The target is the R subunit of a bacterial type III restriction endonuclease, possibly just one domain of it. The site addressed here combines helix, strand and loop residues, with hydrophobic side chains lying among charged ones.

Target sequence: MEFARFLENCDDVASYAKNYLAVHFKLDYVTSNGDISNYYPGFLVKLSAKRIVIVETKGQEDLDVPLKMERLRQWCEDINRVQADVEYDFVYVDEESFEKYKPASFRQLIDGFREYKEKIYT

Starting design, a 70-residue minibinder: SRRAREQFEALKEIPTDSPQAIAGLAFALLQTPAFQADKETQKELFSYLEEKYKDDEDVQDYVKFLKLDL

Backbone model:
């Protein structure tokens, strides 16, 4: 995975885990058809002892992406409400924009990729 | 510790219809310094998930995975 190589080269990343291989973190969401399904966010990225960013990467169109990202946004809100020791945030990274933008650090990635940060109503 | 206990009690009060979301919150709590320092509260969290979601195979598999990493 090209994204893992990017993370290895980021000086502002303390560590990371590819979710499926090292951690089986999974979220349920309601599909556009009303069914319950799940997905595994791609990476858990530790920036410091007190800050973790969950990264979802996508290389192709997925009509469920907005639904998945709203569930992840809510999950981050919930965990940050339950405790204050570790701040959780997320970022959605589409491969086309990533290859075009070519961020040089994880900070640049976060600042440049702002999709789905706002709550979705109705 | 008291902090880990408080976080565990707050997790139990999250209103959600998703057992997987609760299991993910538990994963996140296990990463905090307070939980890492409090093995007793860790065991209680695992027991809670095991009992409450005993009929959810995905949650049970996830709890087994988390125990192996600790």
């Amino acid at each position: 995975m090209e994204f893992a190589r990017f993370l290895e080269n980021c000086d502002d990343v303390a560590s990371y885990a590819k979710n499926y291989l090292a951690v089986h973190f999974k979220l349920d969401y309601v599909t556009s058809n009303g069914d319950i399904s799940n997905y595994y966010p791609g990476f858990l990225v530790k920036l410091s002892a007190k800050r973790i960013v969950i990264v979802e990467t996508k290389g192709q169109e997925d009509l469920d992406v907005p639904l998945k990202m709203e569930r992840l946004r809510q999950w981050c809100e919930d965990i940050n409400r339950v405790q204050a020791d570790v701040e959780y945030d997320f970022v959605y990274v589409d491969e086309e924009s990533f290859e075009k933008y070519k961020p040089a650090s994880f900070r640049q990635l976060i600042d440049g990729f702002r999709e789905y940060k706002e709550k979705i109503y109705t | 510790s008291r902090r880990a206990r408080e976080q565990f009690e707050a997790l139990k009060e999250i209103p959600t219809d998703s057992p997987q979301a609760i299991a993910g919150l538990a994963f996140a709590l296990l990463q905090t310094p307070a939980f890492q320092a409090d093995k007793e509260t860790q065991k209680e969290l695992f027991s809670y998930l095991e009992e409450k979601y005993k009929d959810d195979e995905d949650v049970q598999d996830y709890v087994k995975f988390l125990k192996l990493d600790l």

All structures were modelled, and every verdict on binding was a prediction drawn from the modelled interface rather than a measurement.

At the start, the binder's second helix laid Ala21, Leu25, Ala28 and Leu29 along the target helix bearing Trp75, Asp78, Ile79 and Val82. The binder's first helix met target Val82, Gln83 and Asp85, while its fifth reached target Ala22, Val23, His24 and Lys26. A script chose the substitutions, always applying them to the best design so far.

## Round 1

With p.Ala28Ile + p.Ala34Ser, the binder ranked worse than the starting design. Binder Ala28, in helix 2, had nestled against target Trp75, Ile79 and Tyr88, while Ala34, in helix 3, only grazed target Asp85. The variant could not be placed reliably on the target. Crowding by isoleucine was a plausible cause, but the paired test did not separate the substitutions. Both were dropped.

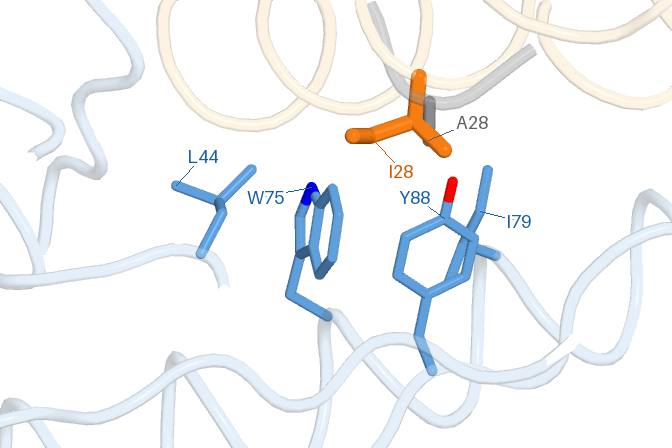
The p.Ala28Ile substitution, with the old side chain in gray, the new one in orange, and target Leu44, Trp75, Ile79 and Tyr88 in blue. Throughout, dashed lines are the polar contacts of just the one model drawn; the text follows the consensus of the predictions, so the two can differ.

## Round 2

Computed binding went up with p.Ser18Tyr. In the binder loop before helix 2, serine had scarcely reached target Asp28 and Arg71, whereas tyrosine lay against both and against Val30. Binder Gln20 also gained contact with target Leu27, and binder Ala21 a backbone hydrogen bond to Asp28, although binder Asp17 lost its salt bridge to Arg71. The broad ring probably covered surface that serine left open. Tyr18 was carried forward.

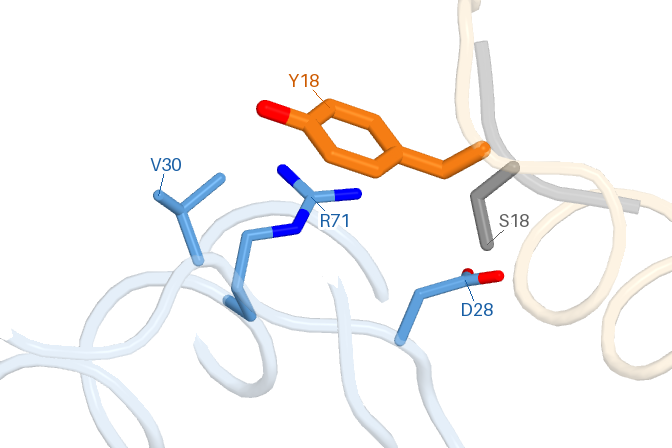
The p.Ser18Tyr substitution beside target Asp28, Val30 and Arg71.

## Round 3

The p.Ala21Leu variant was a poorer predicted binder than the best design so far and was set aside. Binder Ala21, in helix 2, had made backbone hydrogen bonds to target Asp28 and Trp75. Leucine gave no dependable model of the complex, perhaps because such a close approach leaves little room for a larger side chain.

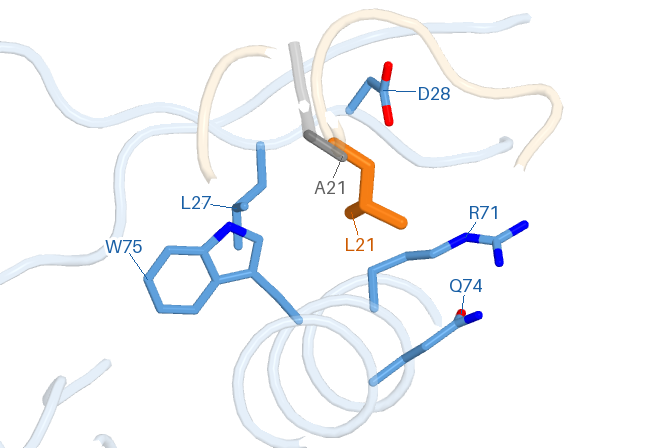
Binder p.Ala21Leu among target Leu27, Asp28, Arg71, Gln74 and Trp75.

## Round 4

Introducing p.Leu25Trp made the design rank lower. From the middle of binder helix 2, Leu25 had rested on target Trp75, Asp78 and Ile79. Tryptophan is also hydrophobic, but its rigid double ring may have fitted this space less well; the variant's position was too uncertain to tell. Leucine stayed.

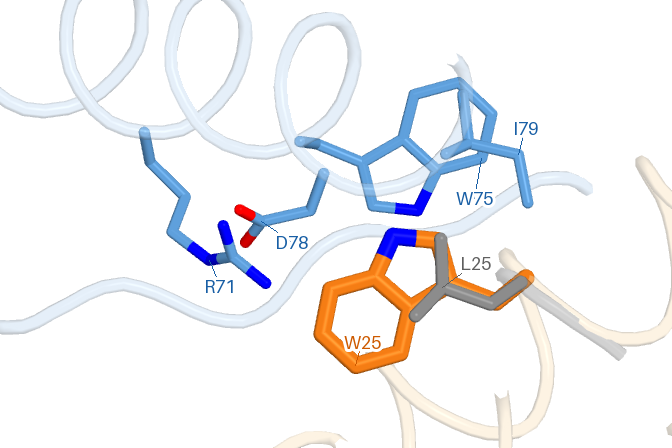
Binder p.Leu25Trp with target Arg71, Trp75, Asp78 and Ile79.

## Round 5

The pair p.Gln7Met + p.Ala28Leu ranked far worse, and neither substitution was kept. Binder Gln7, in helix 1, had touched target Gln83, and binder Ala28 had faced target Trp75, Ile79 and Tyr88. No trustworthy arrangement emerged afterwards. The loss of a polar amide and the added bulk at position 28 were both possible causes, and this round could not distinguish them.

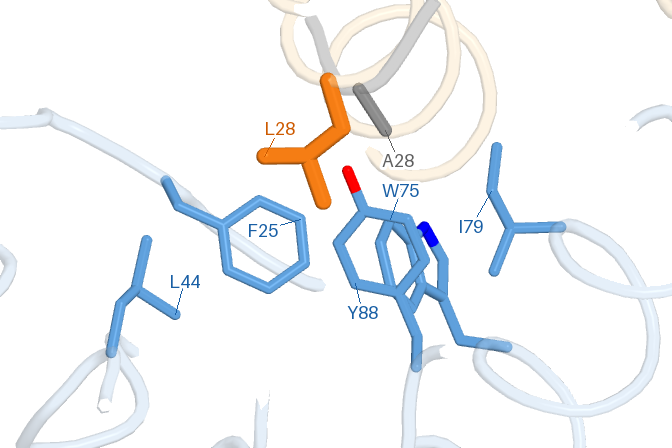
The p.Ala28Leu substitution amid target Phe25, Leu44, Trp75, Ile79 and Tyr88.

## Round 6

Computed binding fell steeply with p.Tyr18Lys. The binder loop gave up the ring that had covered target Asp28, Val30 and Arg71, and the complex could no longer be modelled with confidence. Lysine might in principle pair with Asp28, but it lacks a flat face and would bring positive charge near Arg71, either of which could have counted against it. Tyr18 remained.

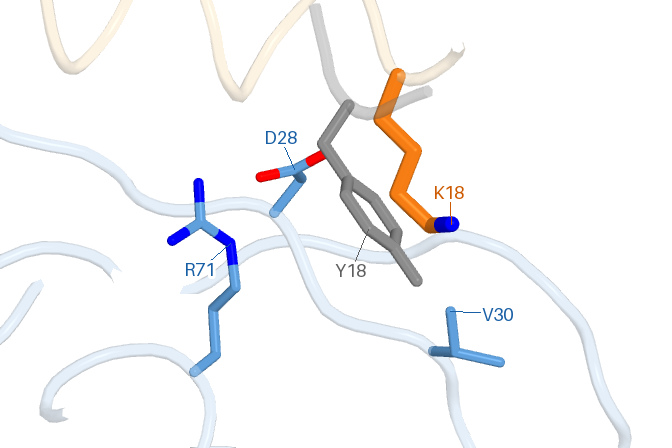
Binder p.Tyr18Lys next to target Asp28, Val30 and Arg71.

## Round 7

On its own, p.Ala28Ile underperformed in silico by a wide margin and was discarded. Alanine's contacts with target Trp75, Ile79 and Tyr88 gave way to an uncertain placement. Isoleucine was therefore harmful without the Ser34 that accompanied it in round 1, probably because its branched side chain held binder helix 2 away from the target.

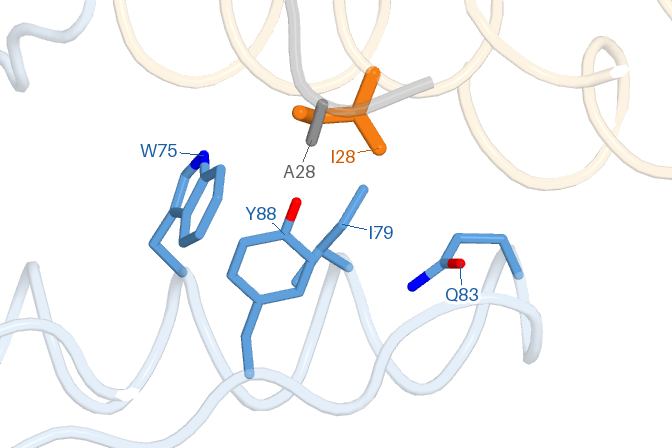
The p.Ala28Ile substitution facing target Trp75, Ile79, Gln83 and Tyr88.

## Round 8

Combining p.Tyr18Asp + p.Asp58Tyr produced a much poorer predicted binder. Binder Tyr18 had lain across target Asp28, Val30 and Arg71, and binder Asp58, in helix 5, had formed a salt bridge with target Lys26. The new contacts could not be established. Removing the ring, placing an acid near Asp28 or removing the charge that paired with Lys26 could each have contributed. Neither substitution went forward.

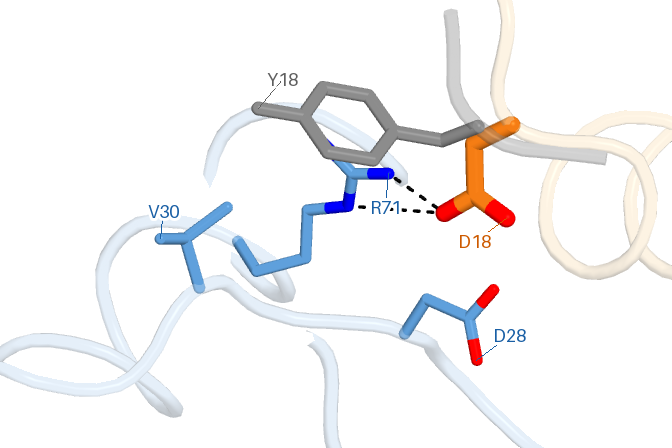
Binder p.Tyr18Asp alongside target Asp28, Val30 and Arg71.

## Round 9

The ranking was essentially unchanged by p.Ala10Val. In binder helix 1, valine touched target Val82 just as alanine had. Elsewhere, binder Leu29 lost contact with target Ile79, and binder Thr32 with target Asp85. The extra hydrophobic bulk seemed to be tolerated without net benefit, so the best design so far kept alanine.

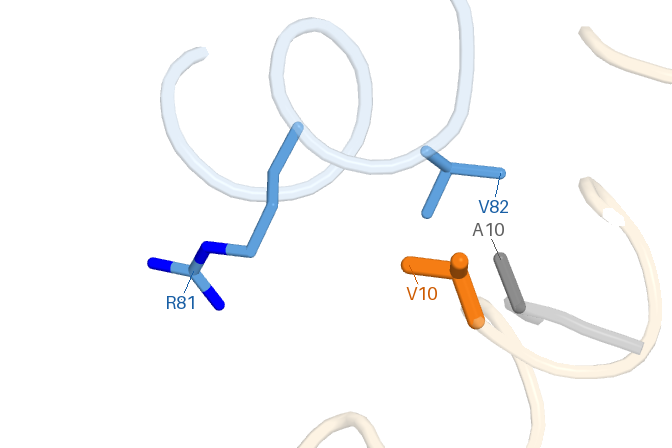
The p.Ala10Val substitution near target Arg81 and Val82.

## Round 10

Tested alone, p.Ala28Leu ranked far lower and was not retained. No reliable complex formed in the model once leucine replaced the alanine facing target Trp75, Ile79 and Tyr88, so this substitution could have been enough to explain round 5. Leucine generally suits helices, which pointed to size as the problem it shared with isoleucine. Even a hydrophobic patch may have space for only a methyl group.

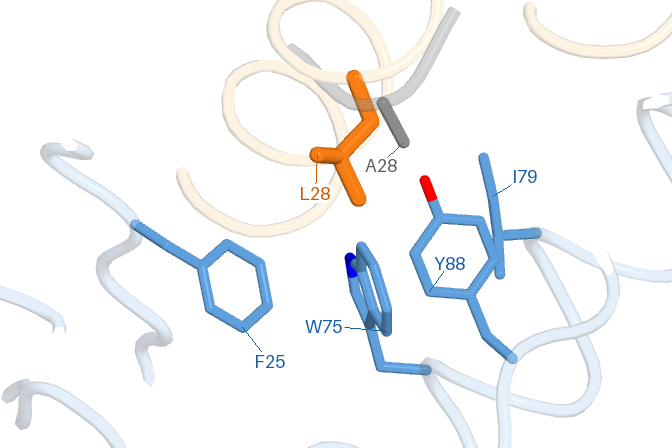
Binder p.Ala28Leu with target Phe25, Trp75, Ile79 and Tyr88.

## Round 11

After p.Ile14Phe, computed binding went down sharply. Ile14, in the loop following binder helix 1, had leaned on target Asp78 and Val82. Where phenylalanine would sit was left unresolved, but its longer, flat side chain may have been unable to reproduce that compact fit. Isoleucine was retained.

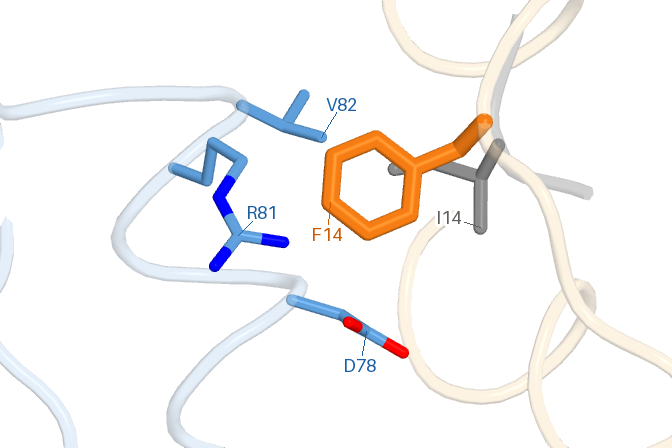
The p.Ile14Phe substitution beside target Asp78, Arg81 and Val82.

## Round 12

The design carrying p.Leu25Glu ranked worse and was dropped. Binder Leu25 had contacted target Trp75, Asp78 and Ile79, while the glutamate variant had no well-defined position. A carboxylate here would probably be repelled by Asp78 and would be a poor partner for the two hydrophobic residues.

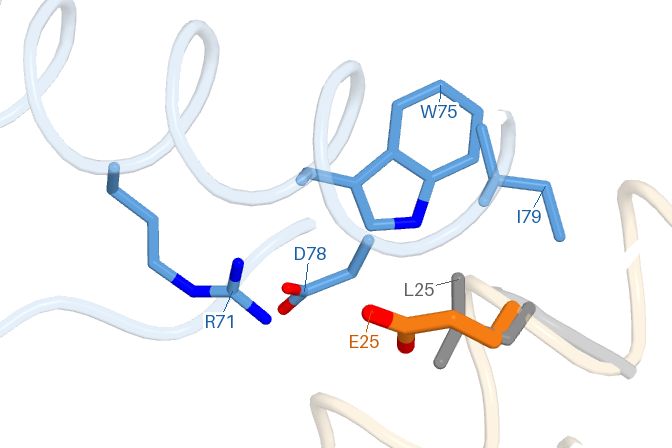
Binder p.Leu25Glu opposite target Arg71, Trp75, Asp78 and Ile79.

## Round 13

With p.Ala10Lys, the design ranked far higher and became the best design so far. Lysine in binder helix 1 met target Val82, as alanine and valine had, and no new salt bridge appeared. The contacts did not explain the large gain.

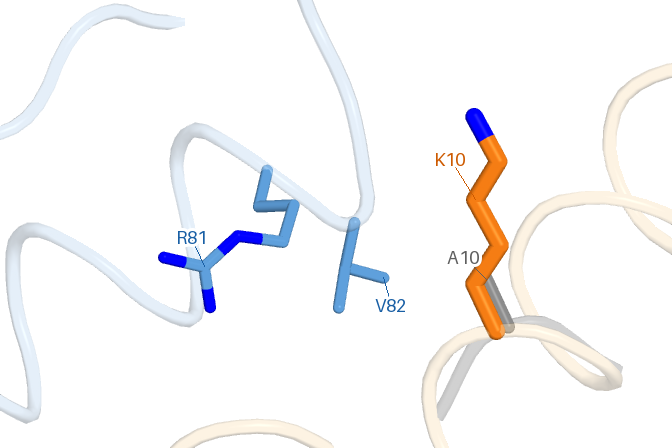
The p.Ala10Lys substitution with target Arg81 and Val82.

## Round 14

The substitution p.Leu25His gave a far poorer predicted binder, so leucine stayed. Its contacts with target Trp75, Asp78 and Ile79 had no reliable counterpart in the histidine model. A short, polar ring may have covered Ile79 poorly, and being mostly uncharged at neutral pH, it would offer Asp78 little in return.

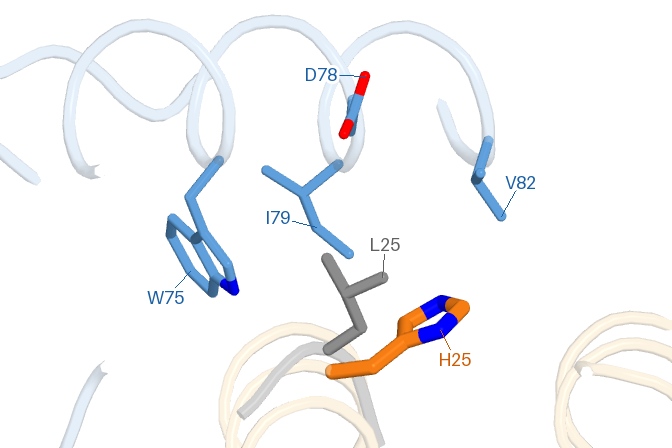
Binder p.Leu25His among target Trp75, Asp78, Ile79 and Val82.

## Round 15

The reversion p.Tyr18Ser lowered computed binding. In the best design so far, binder Tyr18 lay against target Asp28 and Arg71. Serine made a hydrogen bond to Asp28 instead, but binder Gln20 and Ala21 both lost their backbone hydrogen bonds to that residue. Together with round 2, this suggested that the ring helped seat the start of helix 2. Tyrosine was kept.

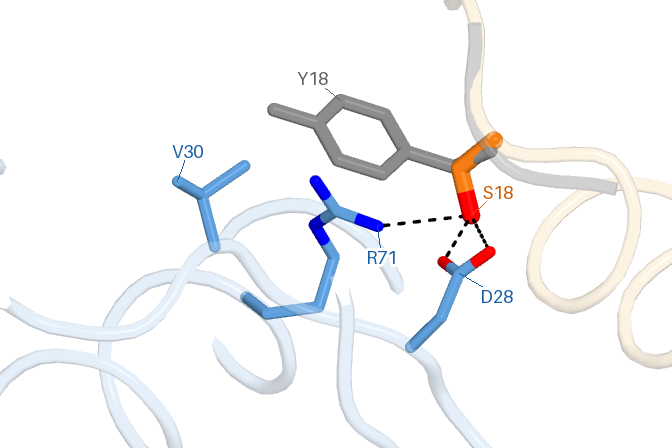
The p.Tyr18Ser substitution near target Asp28, Val30 and Arg71.

## Round 16

The variant with p.Gln7Tyr + p.Gln20Asn outperformed the best design so far in silico, and both substitutions were carried forward. In binder helix 1, Gln7 had touched only target Gln83. Tyrosine kept that contact, extended to target Val82 and Asp85, and hydrogen bonded to Asp85 and the backbone of Ala84. Binder Ala34 also gained a backbone hydrogen bond to Asp85.

In helix 2, Asn20 preserved glutamine's contacts with target Lys26, Leu27 and Asp28, including the backbone hydrogen bond to Asp28, and added a further hydrogen bond to it. Both the hydroxyl-tipped ring and the shorter amide seemed well matched to their acidic partners, but neither was tested alone.

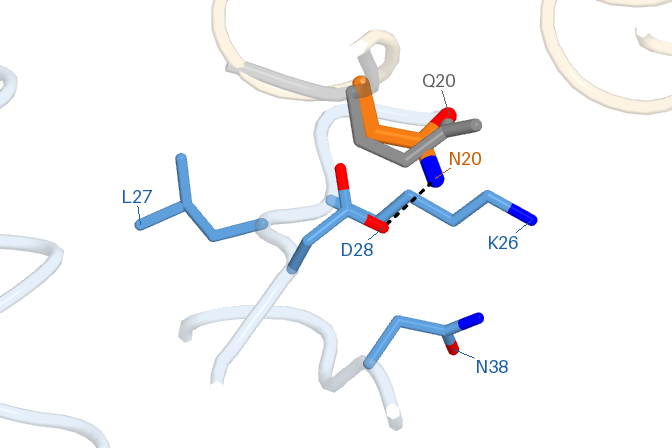
Binder p.Gln20Asn beside target Lys26, Leu27, Asp28 and Asn38.

## Round 17

Computed binding stayed about level with p.Lys10Ala + p.Leu25Arg. Binder position 10 still touched target Val82. Arg25 gave up leucine's contact with target Trp75, kept Ile79 and formed a salt bridge with Asp78. Binder Ile14 and Phe27 gained contacts with target Arg81 and Phe25, respectively, while binder Tyr7 and Tyr62 lost theirs with target Val82 and His24. Binder Asp58 also came close to the like charge of target Asp28.

Given round 13, arginine may have offset the loss of Lys10, its flexible stem covering Ile79 while its tip paired with Asp78. No variant isolated that effect, and the design kept Lys10 and Leu25.

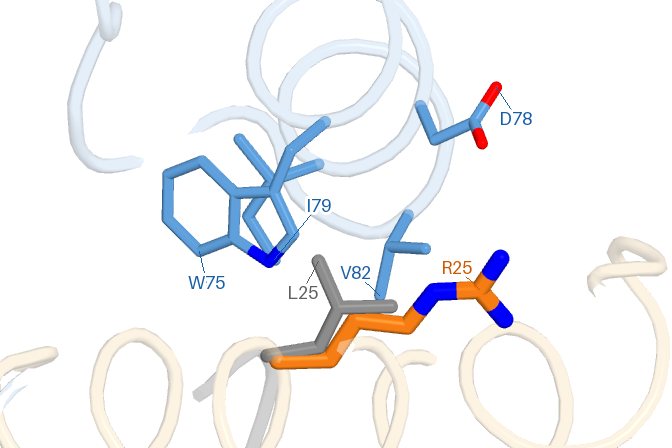
The p.Leu25Arg substitution facing target Trp75, Asp78, Ile79 and Val82.

## Round 18

Together, p.Ala21Val + p.Pro33Arg ranked lower, and both were dropped. Binder Val21 lacked alanine's backbone hydrogen bond to target Trp75 and only skimmed Leu27, Asp28, Arg71 and Trp75. In binder helix 3, Pro33 had sat against target Asp85, which arginine hardly reached despite its opposite charge. Binder Tyr18 gained a contact with target Ile36. The result fitted the apparent size limit at position 21 in round 3, though Arg33 could also have been responsible.

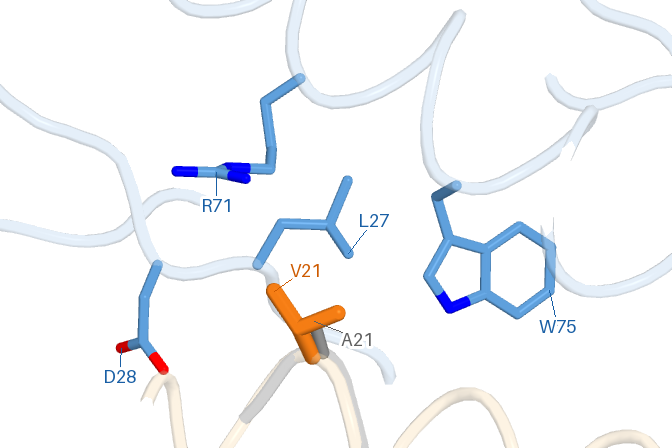
Binder p.Ala21Val amid target Leu27, Asp28, Arg71 and Trp75.

## Round 19

The p.Tyr62Phe variant was a better predicted binder and was adopted. In binder helix 5, tyrosine had contacted target His24, whereas phenylalanine settled against target Val23, which binder Phe65 now touched as well. Removing the hydroxyl probably made the ring a better partner for the nonpolar valine.

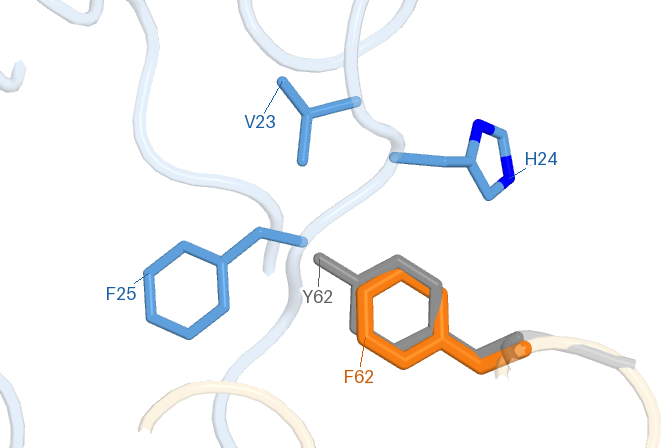
The p.Tyr62Phe substitution next to target Val23, His24 and Phe25.

## The resulting design

The best design overall came from round 19 and ranked far better than the start. It carried p.Gln7Tyr + p.Ala10Lys + p.Ser18Tyr + p.Gln20Asn + p.Tyr62Phe.

Final sequence: SRRAREYFEKLKEIPTDYPNAIAGLAFALLQTPAFQADKETQKELFSYLEEKYKDDEDVQDFVKFLKLDL

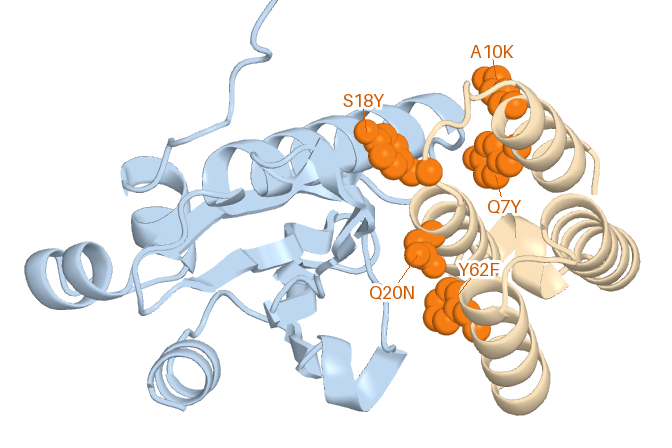
The whole final complex, with the target in pale blue, the binder in pale orange and the side chains that differ from the start as orange spheres.

At the centre of the interface, the predictions favored a binder helix fitted closely against target Trp75, Asp78, Ile79 and Tyr88. That meant alanine at binder positions 21 and 28, leucine at 25 and the compact Ile14 nearby. Arginine remained a possible alternative at 25, on the evidence of a paired test only.

Around that centre, they favored tyrosine at binder position 18 against target Asp28 and Arg71, and phenylalanine at 62 against target Val23. Binder Tyr7 and Asn20 were favored as a pair, offering hydrogen bonds to target Asp85 and Asp28, respectively. Lysine at binder position 10 brought a large predicted gain for no evident structural reason.

The changes to avoid, by these predictions, were larger side chains at binder positions 21 and 28, phenylalanine at 14, tryptophan, histidine or glutamate at 25, and a small or charged residue in place of Tyr18.